The surface this nanobody covers on the bacterial large ribosomal subunit protein uL13 is a helical face, with a strand on one side and a loop on the other.

The target's sequence is: MKTHQPKIAEIQRNWHLMDASKEPLGRLASSAAYLLIGKQRIDYAPNYDMGDYVVVNNAEKVNVTGKKSSQKVYRSHSGYPGGFKEVTFKRLLEKKPEEIIRKAVFGMLPDNRLKKFRMKRLMIVRDGSNPYADKFNNK

The starting nanobody's sequence is: DVQLVESGGGVVQPGGSLRLSCVASGYTDSINLMGWYRQAPGKEREKVAHILSFGSTGYADSAKGRFTISRDESKNTVYLQMNSLRPEDTAAYYCRARGLSPDSDYWGQGTLVTVSS

The two are predicted to dock like this:
């Protein structure tokens, strides 16, 4: 029997909902990147864009206090006394928590031609709502 | 870095049940997916079920409605509850753990499940 690789139009992509308040940023971003790549799919192939859609809600509640996240944030001081970069991070969290998550996921995806398409399937919602709930029906 | 040990296989009659266990050890913080795969004699290995690090699950069509994957994070253990077993479920069952890195792809040694009257 001949093995078929799916055409782009034939790919049925699943939708995944992740709550940013439930996991440290690093774990959240790693899991999102994994799904955007599509490694969970049995028909996964590295040269094909087979990733799923990811909705991350509660972005405003993203948790950055994990052991590695705490060390990383502390070591990112810009040379000013008192943690200038940490203050900037707190301000970014207040203003654009979606960008914190987006940058973390971007950094975990391979730098290849598929990265742009994978990032387009990442949907980040500030509050706990799911504007994409109709997409989750039957999948 | 990650070792996987399966258990719970055996011989069971059609319609019976088995629960497979997979204990993970080592640096499991980098693992995004754990799952069960199976290989019948003369066939290719196929996915049965997976569980993602944040709890979401997925099943092959052959497993839906009969098998349930679950996880006990306190024991780093993933389970596959197999109900309504059929002779075509006879296979070696393997646990798999995967992360983002291509090097993060680990398999257990397998546990044999035989369904026969």
């Amino acid at each position: 029997m001949k093995t078929h690789q799916p055409k782009i139009a034939e790919i049925q992509r699943n939708w995944h909902l992740m709550d940013a308040s439930k996991e440290p940023l690093g774990r959240l971003a790693s899991s999102a990147a994994y799904l955007l790549i599509g490694k969970q799919r049995i028909d996964y192939a590295p040269n094909y864009d087979m990733g799923d859609y990811v909705v991350v809600n509660n972005a405003e509640k993203v948790n950055v206090t994990g052991k590695k996240s705490s060390q990383k944030v502390y070591r990112s001081h810009s040379g000013y006394p008192g943690g200038f970069k940490e203050v900037t991070f707190k301000r970014l969290l207040e203003k654009k928590p979606e960008e914190i998550i987006r940058k973390a996921v971007f950094g975990m995806l391979p730098d290849n031609r598929l990265k742009k398409f994978r990032m387009k399937r990442l949907m980040i919602v500030r509050d706990g709502s799911n504007p994409y709930a109709d997409k989750f029906n039957n999948k | 870095d990650v070792q996987l040990v399966e258990s719970g296989g055996g011989v069971v009659q059609p319609g019976g049940s088995l629960r497979l266990s997979c204990v993970a050890s080592g640096y499991t913080d980098s693992i995004n997916l754990m799952g069960w795969y199976r290989q019948a004699p003369g066939k290719e290995r196929e996915k049965v079920a997976h569980i993602l690090s944040f709890g979401s699950t997925g099943y092959a069509d052959s497993a839906k409605g009969r098998f349930t994957i679950s996880r006990d994070e306190s024991k780093n253990t993933v389970y596959l509850q197999m109900n309504s077993l059929r002779p075509e479920d006879t296979a070696a069952y393997y646990c798999r753990a995967r992360g983002l890195s291509p090097d993060s792809d680990y398999w257990g040694q397998g546990t044999l499940v035989t369904v026969s009257s």

Residues are numbered sequentially along each chain, not by an antibody scheme. All structures and binding effects here are computed estimates, untested by experiment. Each round changes the best design so far, which we call the reference.

The binder's Leu100, in CDR3, rests against the target's Ala33, Tyr34 and Met108, and its backbone hydrogen-bonds to Lys39. Could L100T boost binding? No, it is predicted to reduce binding greatly. No reliable bound arrangement emerges, perhaps because threonine is too short and polar for this greasy patch.

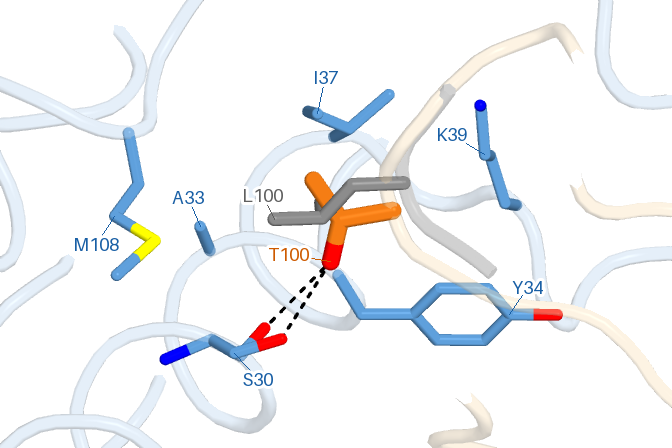
L100T beside target Ala33, Tyr34 and Met108, with the old side chain gray, the new one orange and target residues blue. Dashes in these pictures mark polar contacts in a single prediction; the discussion ignores those that don't recur across predictions.

What does L100A, at the same patch, do to affinity? It sharply reduces predicted affinity, again leaving the pose uncertain. Alanine is nonpolar, so leucine's reach probably matters too.

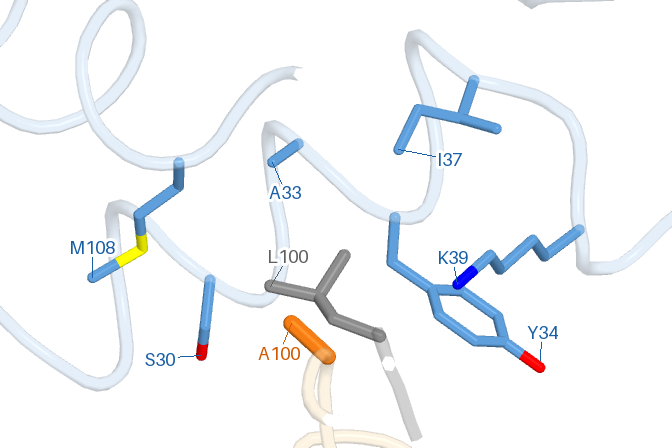
L100A with target Ala33, Tyr34, Lys39 and Met108.

In CDR2, the binder's Ser53 hydrogen-bonds to the target's Ser31. Can the S53T variant out-bind the reference? No, it is predicted to roughly tie. Threonine only grazes the target's Arg27 and Ser31, suggesting that the hydrogen bond contributes little. Serine stays.

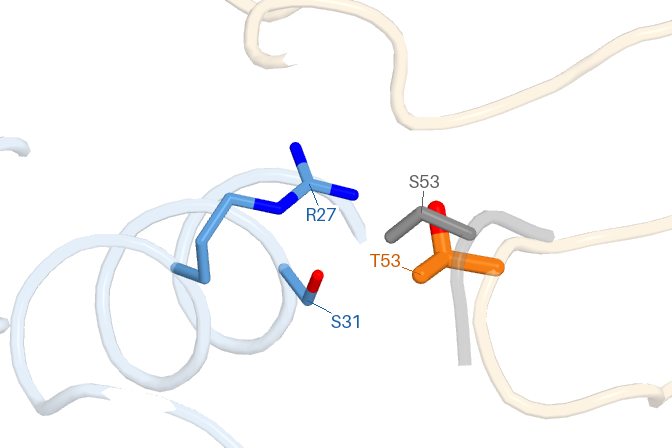
S53T with target Arg27 and Ser31.

The binder's Ser30, in CDR1, just brushes the target's Arg27. Would swapping in S30Y improve our design? Yes, it is a predicted improvement and becomes the reference. The ring lies against the target's Arg27 and Ser30, and binder Asn32 bonds to that serine's backbone, although binder Asp29 lets go of Arg27 and Leu52 leaves target Leu35. Aromatic rings pair well with arginine, which may help here.

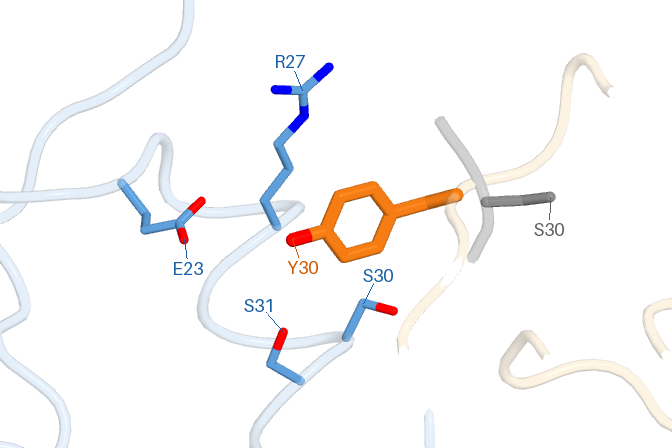
S30Y with target Arg27, Ser30 and Ser31.

The binder's Arg98, in CDR3, leans on the target's Tyr34 and Lys39 and bonds to the lysine's backbone, bringing like charges close. Would you expect R98G to destabilise the complex? No, the modelled complex is stabilised, and we keep the change.

Glycine scarcely meets Tyr34, and the binder shifts. Its framework Tyr37 and Arg45 settle on target Ile42 and its Leu52 regains Leu35, while its Tyr30 and Asn32 give up the previous round's gains. Relief from repulsion and room to reposition may both contribute.

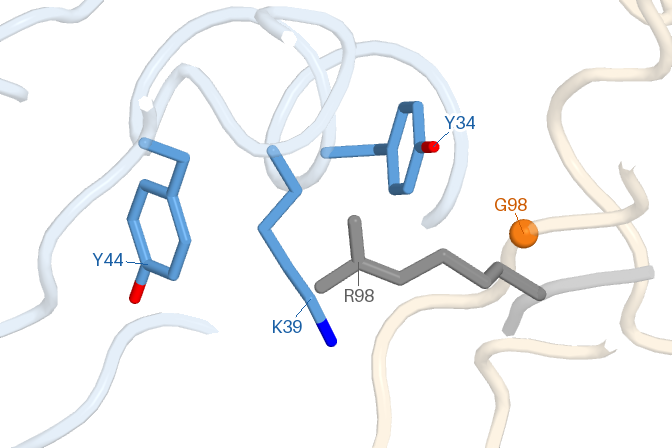
R98G with target Tyr34, Lys39 and Tyr44.

The binder's Ser101, also in CDR3, now bonds through its backbone to the target's Lys39. Could S101G strengthen binding? No, predicted binding stays about level. Glycine makes the same bond, which needs no side chain. The reference stands.

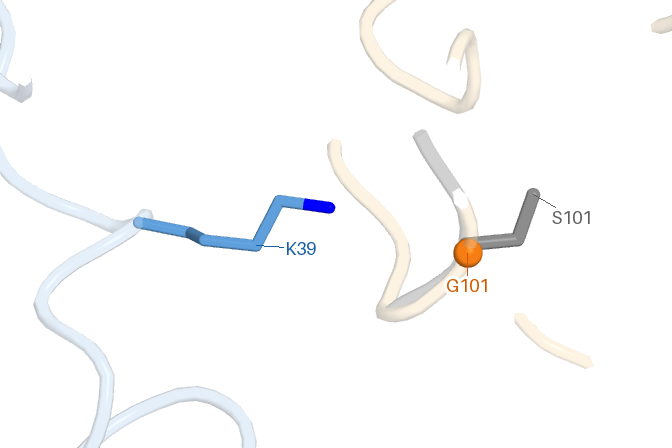
S101G with target Lys39.

The binder's Phe54, in CDR2, sits against target Met18 on the strand and Ser31 and Leu35 on the helix. What does F54M do to affinity? It lowers predicted affinity substantially. Methionine keeps Met18 but leaves the helix residues for target Asp19 and Glu23, bonding to the latter through its backbone. New CDR1 contacts do not compensate. A flexible chain probably cannot bridge strand and helix as the ring does.

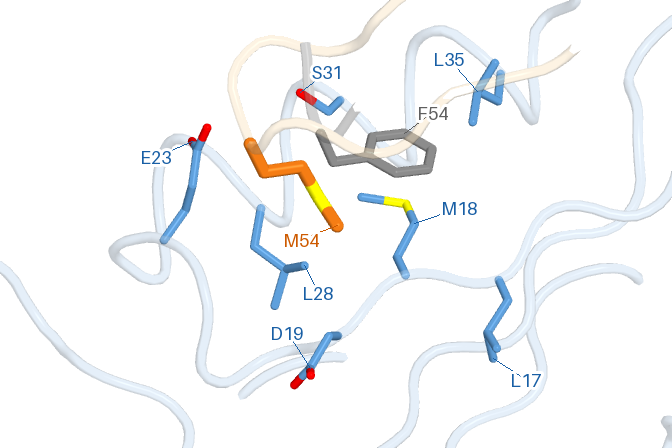
F54M with target Met18, Asp19, Glu23, Ser31 and Leu35.

Can F54A, trimming that ring to a methyl group, out-bind the reference? No, it is predicted to fall far short. The binder moves, with alanine touching target Glu23 and making a backbone bond to Ser31. Binder Leu52 takes up Met18, but apparently cannot replace the ring's hydrophobic cover.

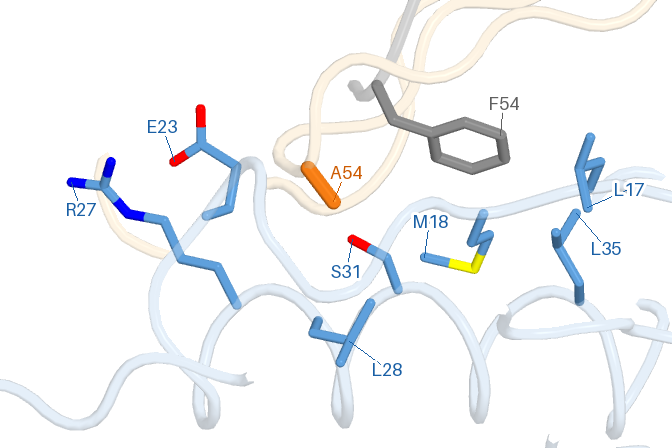
F54A with target Met18, Glu23, Ser31 and Leu35.

In the current reference, the binder's Leu100 touches target Ser30 as well as Ala33, Tyr34 and Met108. Would L100T improve our design in this setting? No, it is a large predicted setback. Threonine keeps the backbone bond to Lys39 and hydrogen-bonds to target Ser30, but loses the packing. Polar bonds seem a poor trade for buried nonpolar surface here.

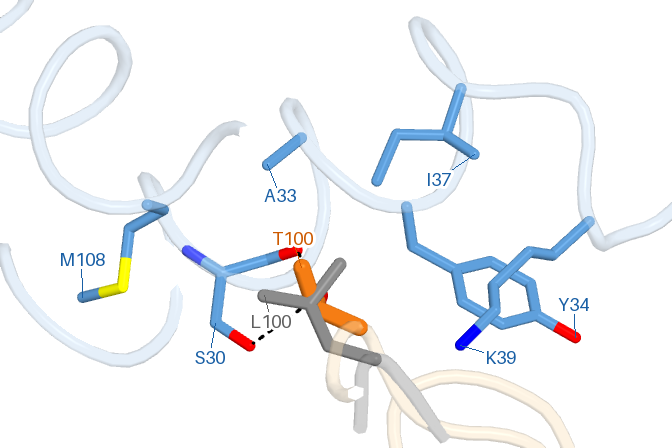
L100T with target Ser30, Ala33, Tyr34 and Met108.

The binder's Arg96, at the base of CDR3, hydrogen-bonds to the backbone of target Lys39 and Gln40. Would you expect R96H to destabilise the complex? Yes, it is computed to be much less stable. Histidine makes no lasting contact, and binder Tyr37 and Arg45 leave target Ile42, though binder Lys47 engages Gln40 and Ile42. Histidine probably lacks the length to reach the loop's carbonyls.

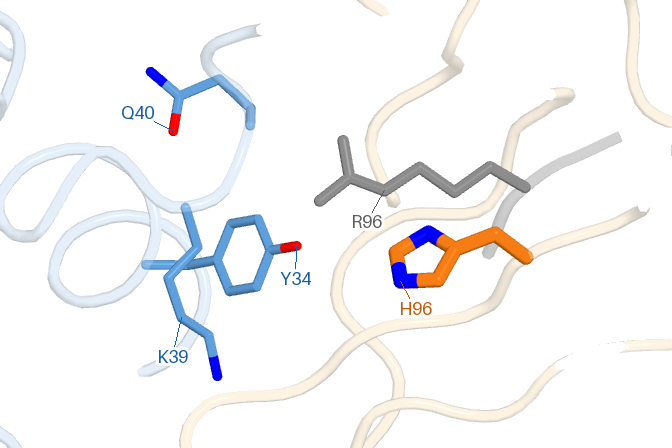
R96H with target Tyr34, Lys39 and Gln40.

The binder's Gly98 only skims the target's Tyr34. Could G98A boost binding? No, it is expected to weaken binding severely. Alanine skims Tyr34 too, but binder Arg96 loses its bonds to the loop and Arg45 leaves target Ile42. Alanine is uncharged, so glycine's advantage probably goes beyond removing repulsion, to its tiny size or backbone freedom.

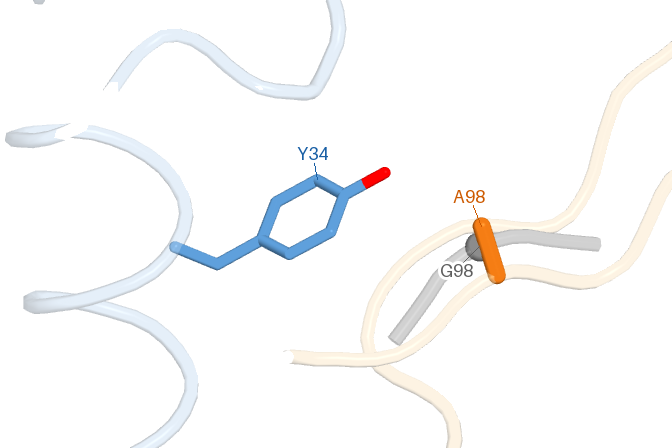
G98A with target Tyr34.

Back at the binder's Phe54, against target Met18, Ser31 and Leu35, what does adding a hydroxyl with F54Y do to affinity? It reduces predicted affinity steeply. Tyrosine keeps Met18 and Leu35 and bonds to target His16, but no longer rests on Ser31. The hydroxyl may unseat the ring, though the contacts hardly explain so large a drop.

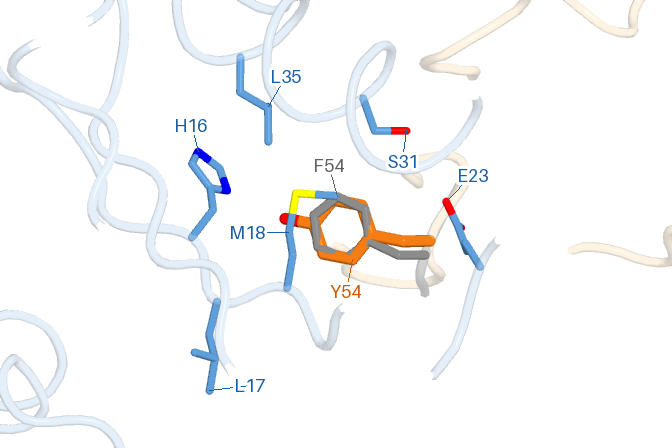
F54Y with target His16, Met18, Ser31 and Leu35.

The binder's Gly58, in CDR2, has no persistent contact with the target. Can the G58D variant out-bind the reference? Yes, it is predicted to, and it becomes the new reference. Aspartate stays clear of the target too. Elsewhere, binder Tyr30 returns to target Arg27, framework Glu73 forms a salt bridge with that arginine, and binder His50 meets target Gln40. The effect looks indirect, perhaps through loop shape or attraction to a positively charged target.

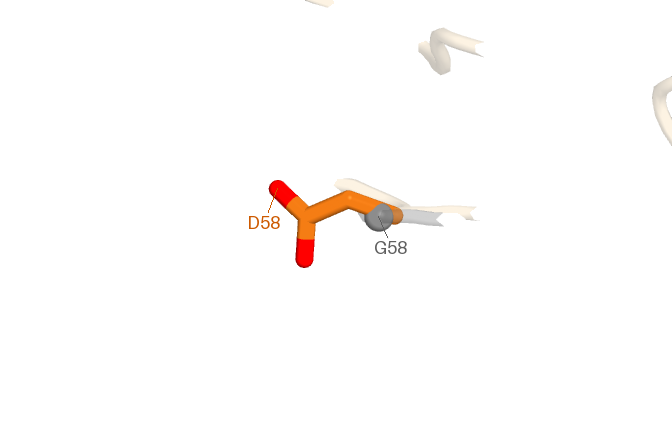
G58D, with no target residue near enough to be drawn.

With the binder's Tyr30 lying against target Arg27, would Y30W improve our design? No, it is a lateral change in the predictions, so tyrosine stays. Tryptophan also rests on Arg27, while binder Glu73 loses its salt bridge. The larger ring seems to offer no net gain.

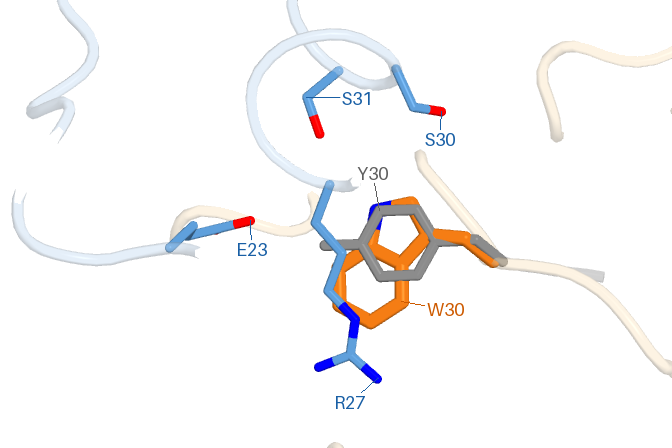
Y30W with target Glu23, Arg27, Ser30 and Ser31.

Would you expect Y30G, removing the ring that touches target Arg27, to destabilise the complex? No, modelled stability stays about the same, and the reference is unchanged. Both the packing and binder Glu73's salt bridge disappear. Although tyrosine helped earlier, neither contact appears essential in this later design.

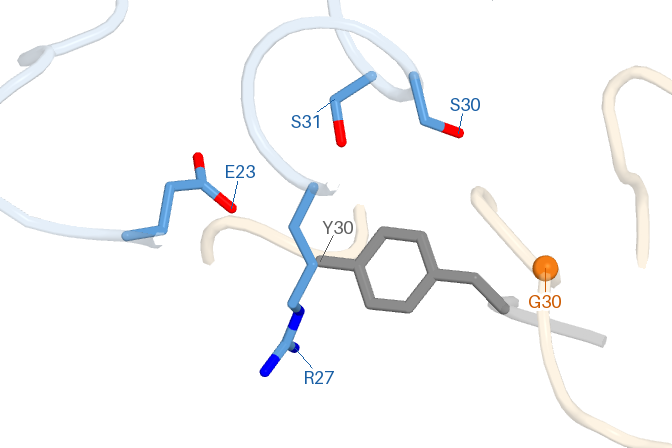
Y30G with target Glu23, Arg27, Ser30 and Ser31.

Could F54K, replacing the binder's ring on target Met18, Ser31 and Leu35, boost binding? No, predicted binding drops greatly. Lysine turns toward target Lys22 and Glu23, while binder Ser53 loses Ser31 and binder Tyr30 and Glu73 lose Arg27. A charged tip presumably avoids the hydrophobic patch, and new contacts elsewhere do not make up for it.

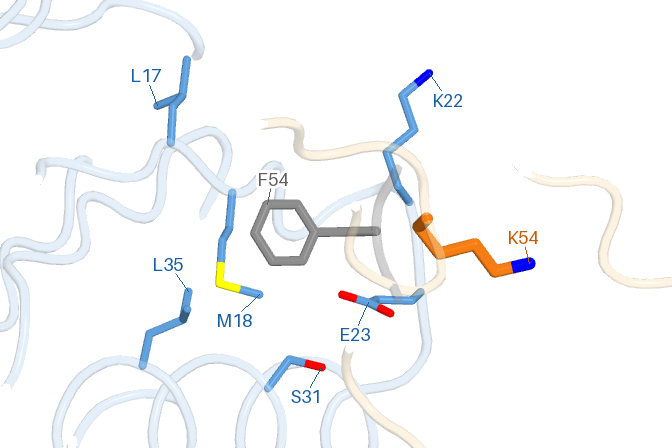
F54K with target Met18, Lys22, Glu23 and Leu35.

What does L100G do to affinity, stripping away the binder side chain that covers target Ser30, Ala33, Tyr34 and Met108? It cuts predicted affinity heavily. Glycine holds no stable contact, and neighbouring Gly99 and Ser101 lose their backbone bonds to target Lys39. Leucine probably anchors this whole stretch of CDR3.

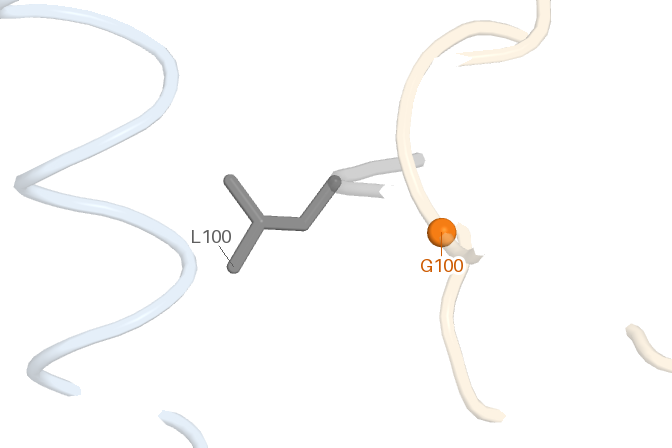
L100G, with the old binder laid onto the new pose and no target residue close enough to be drawn.

The best design carries S30Y, R98G and G58D. It is predicted to bind far better than the starting nanobody, with a confidently modelled interface.

Its sequence is: DVQLVESGGGVVQPGGSLRLSCVASGYTDYINLMGWYRQAPGKEREKVAHILSFGSTDYADSAKGRFTISRDESKNTVYLQMNSLRPEDTAAYYCRAGGLSPDSDYWGQGTLVTVSS

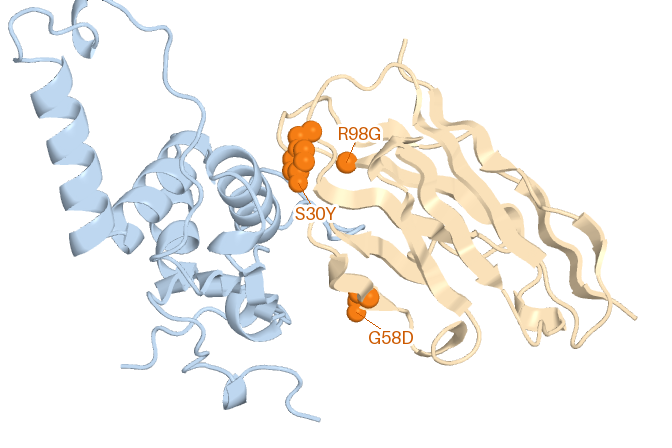
The final complex, with the target pale blue, the binder pale orange and side chains that differ from the start as orange spheres.

So what does this target want? The predictions favor hydrophobic anchors on either side of its helix: binder Leu100 against target Ala33, Tyr34 and Met108, and binder Phe54 across target Met18, Ser31 and Leu35. They also favor a long hydrogen-bond donor, binder Arg96, reaching the backbone of target Lys39 and Gln40. Glycine at binder position 98 appears to allow that reach, while the backbone of positions 99 to 101 holds Lys39.

Aspartate at binder position 58 is favored, apparently indirectly. Positions 30, 53 and 101 tolerate some substitution, and the contacts with target Arg27 look optional. The predictions argue against smaller or more polar residues at 100, against shortening Arg96, against arginine or even alanine at 98, and against replacing Phe54, even with tyrosine.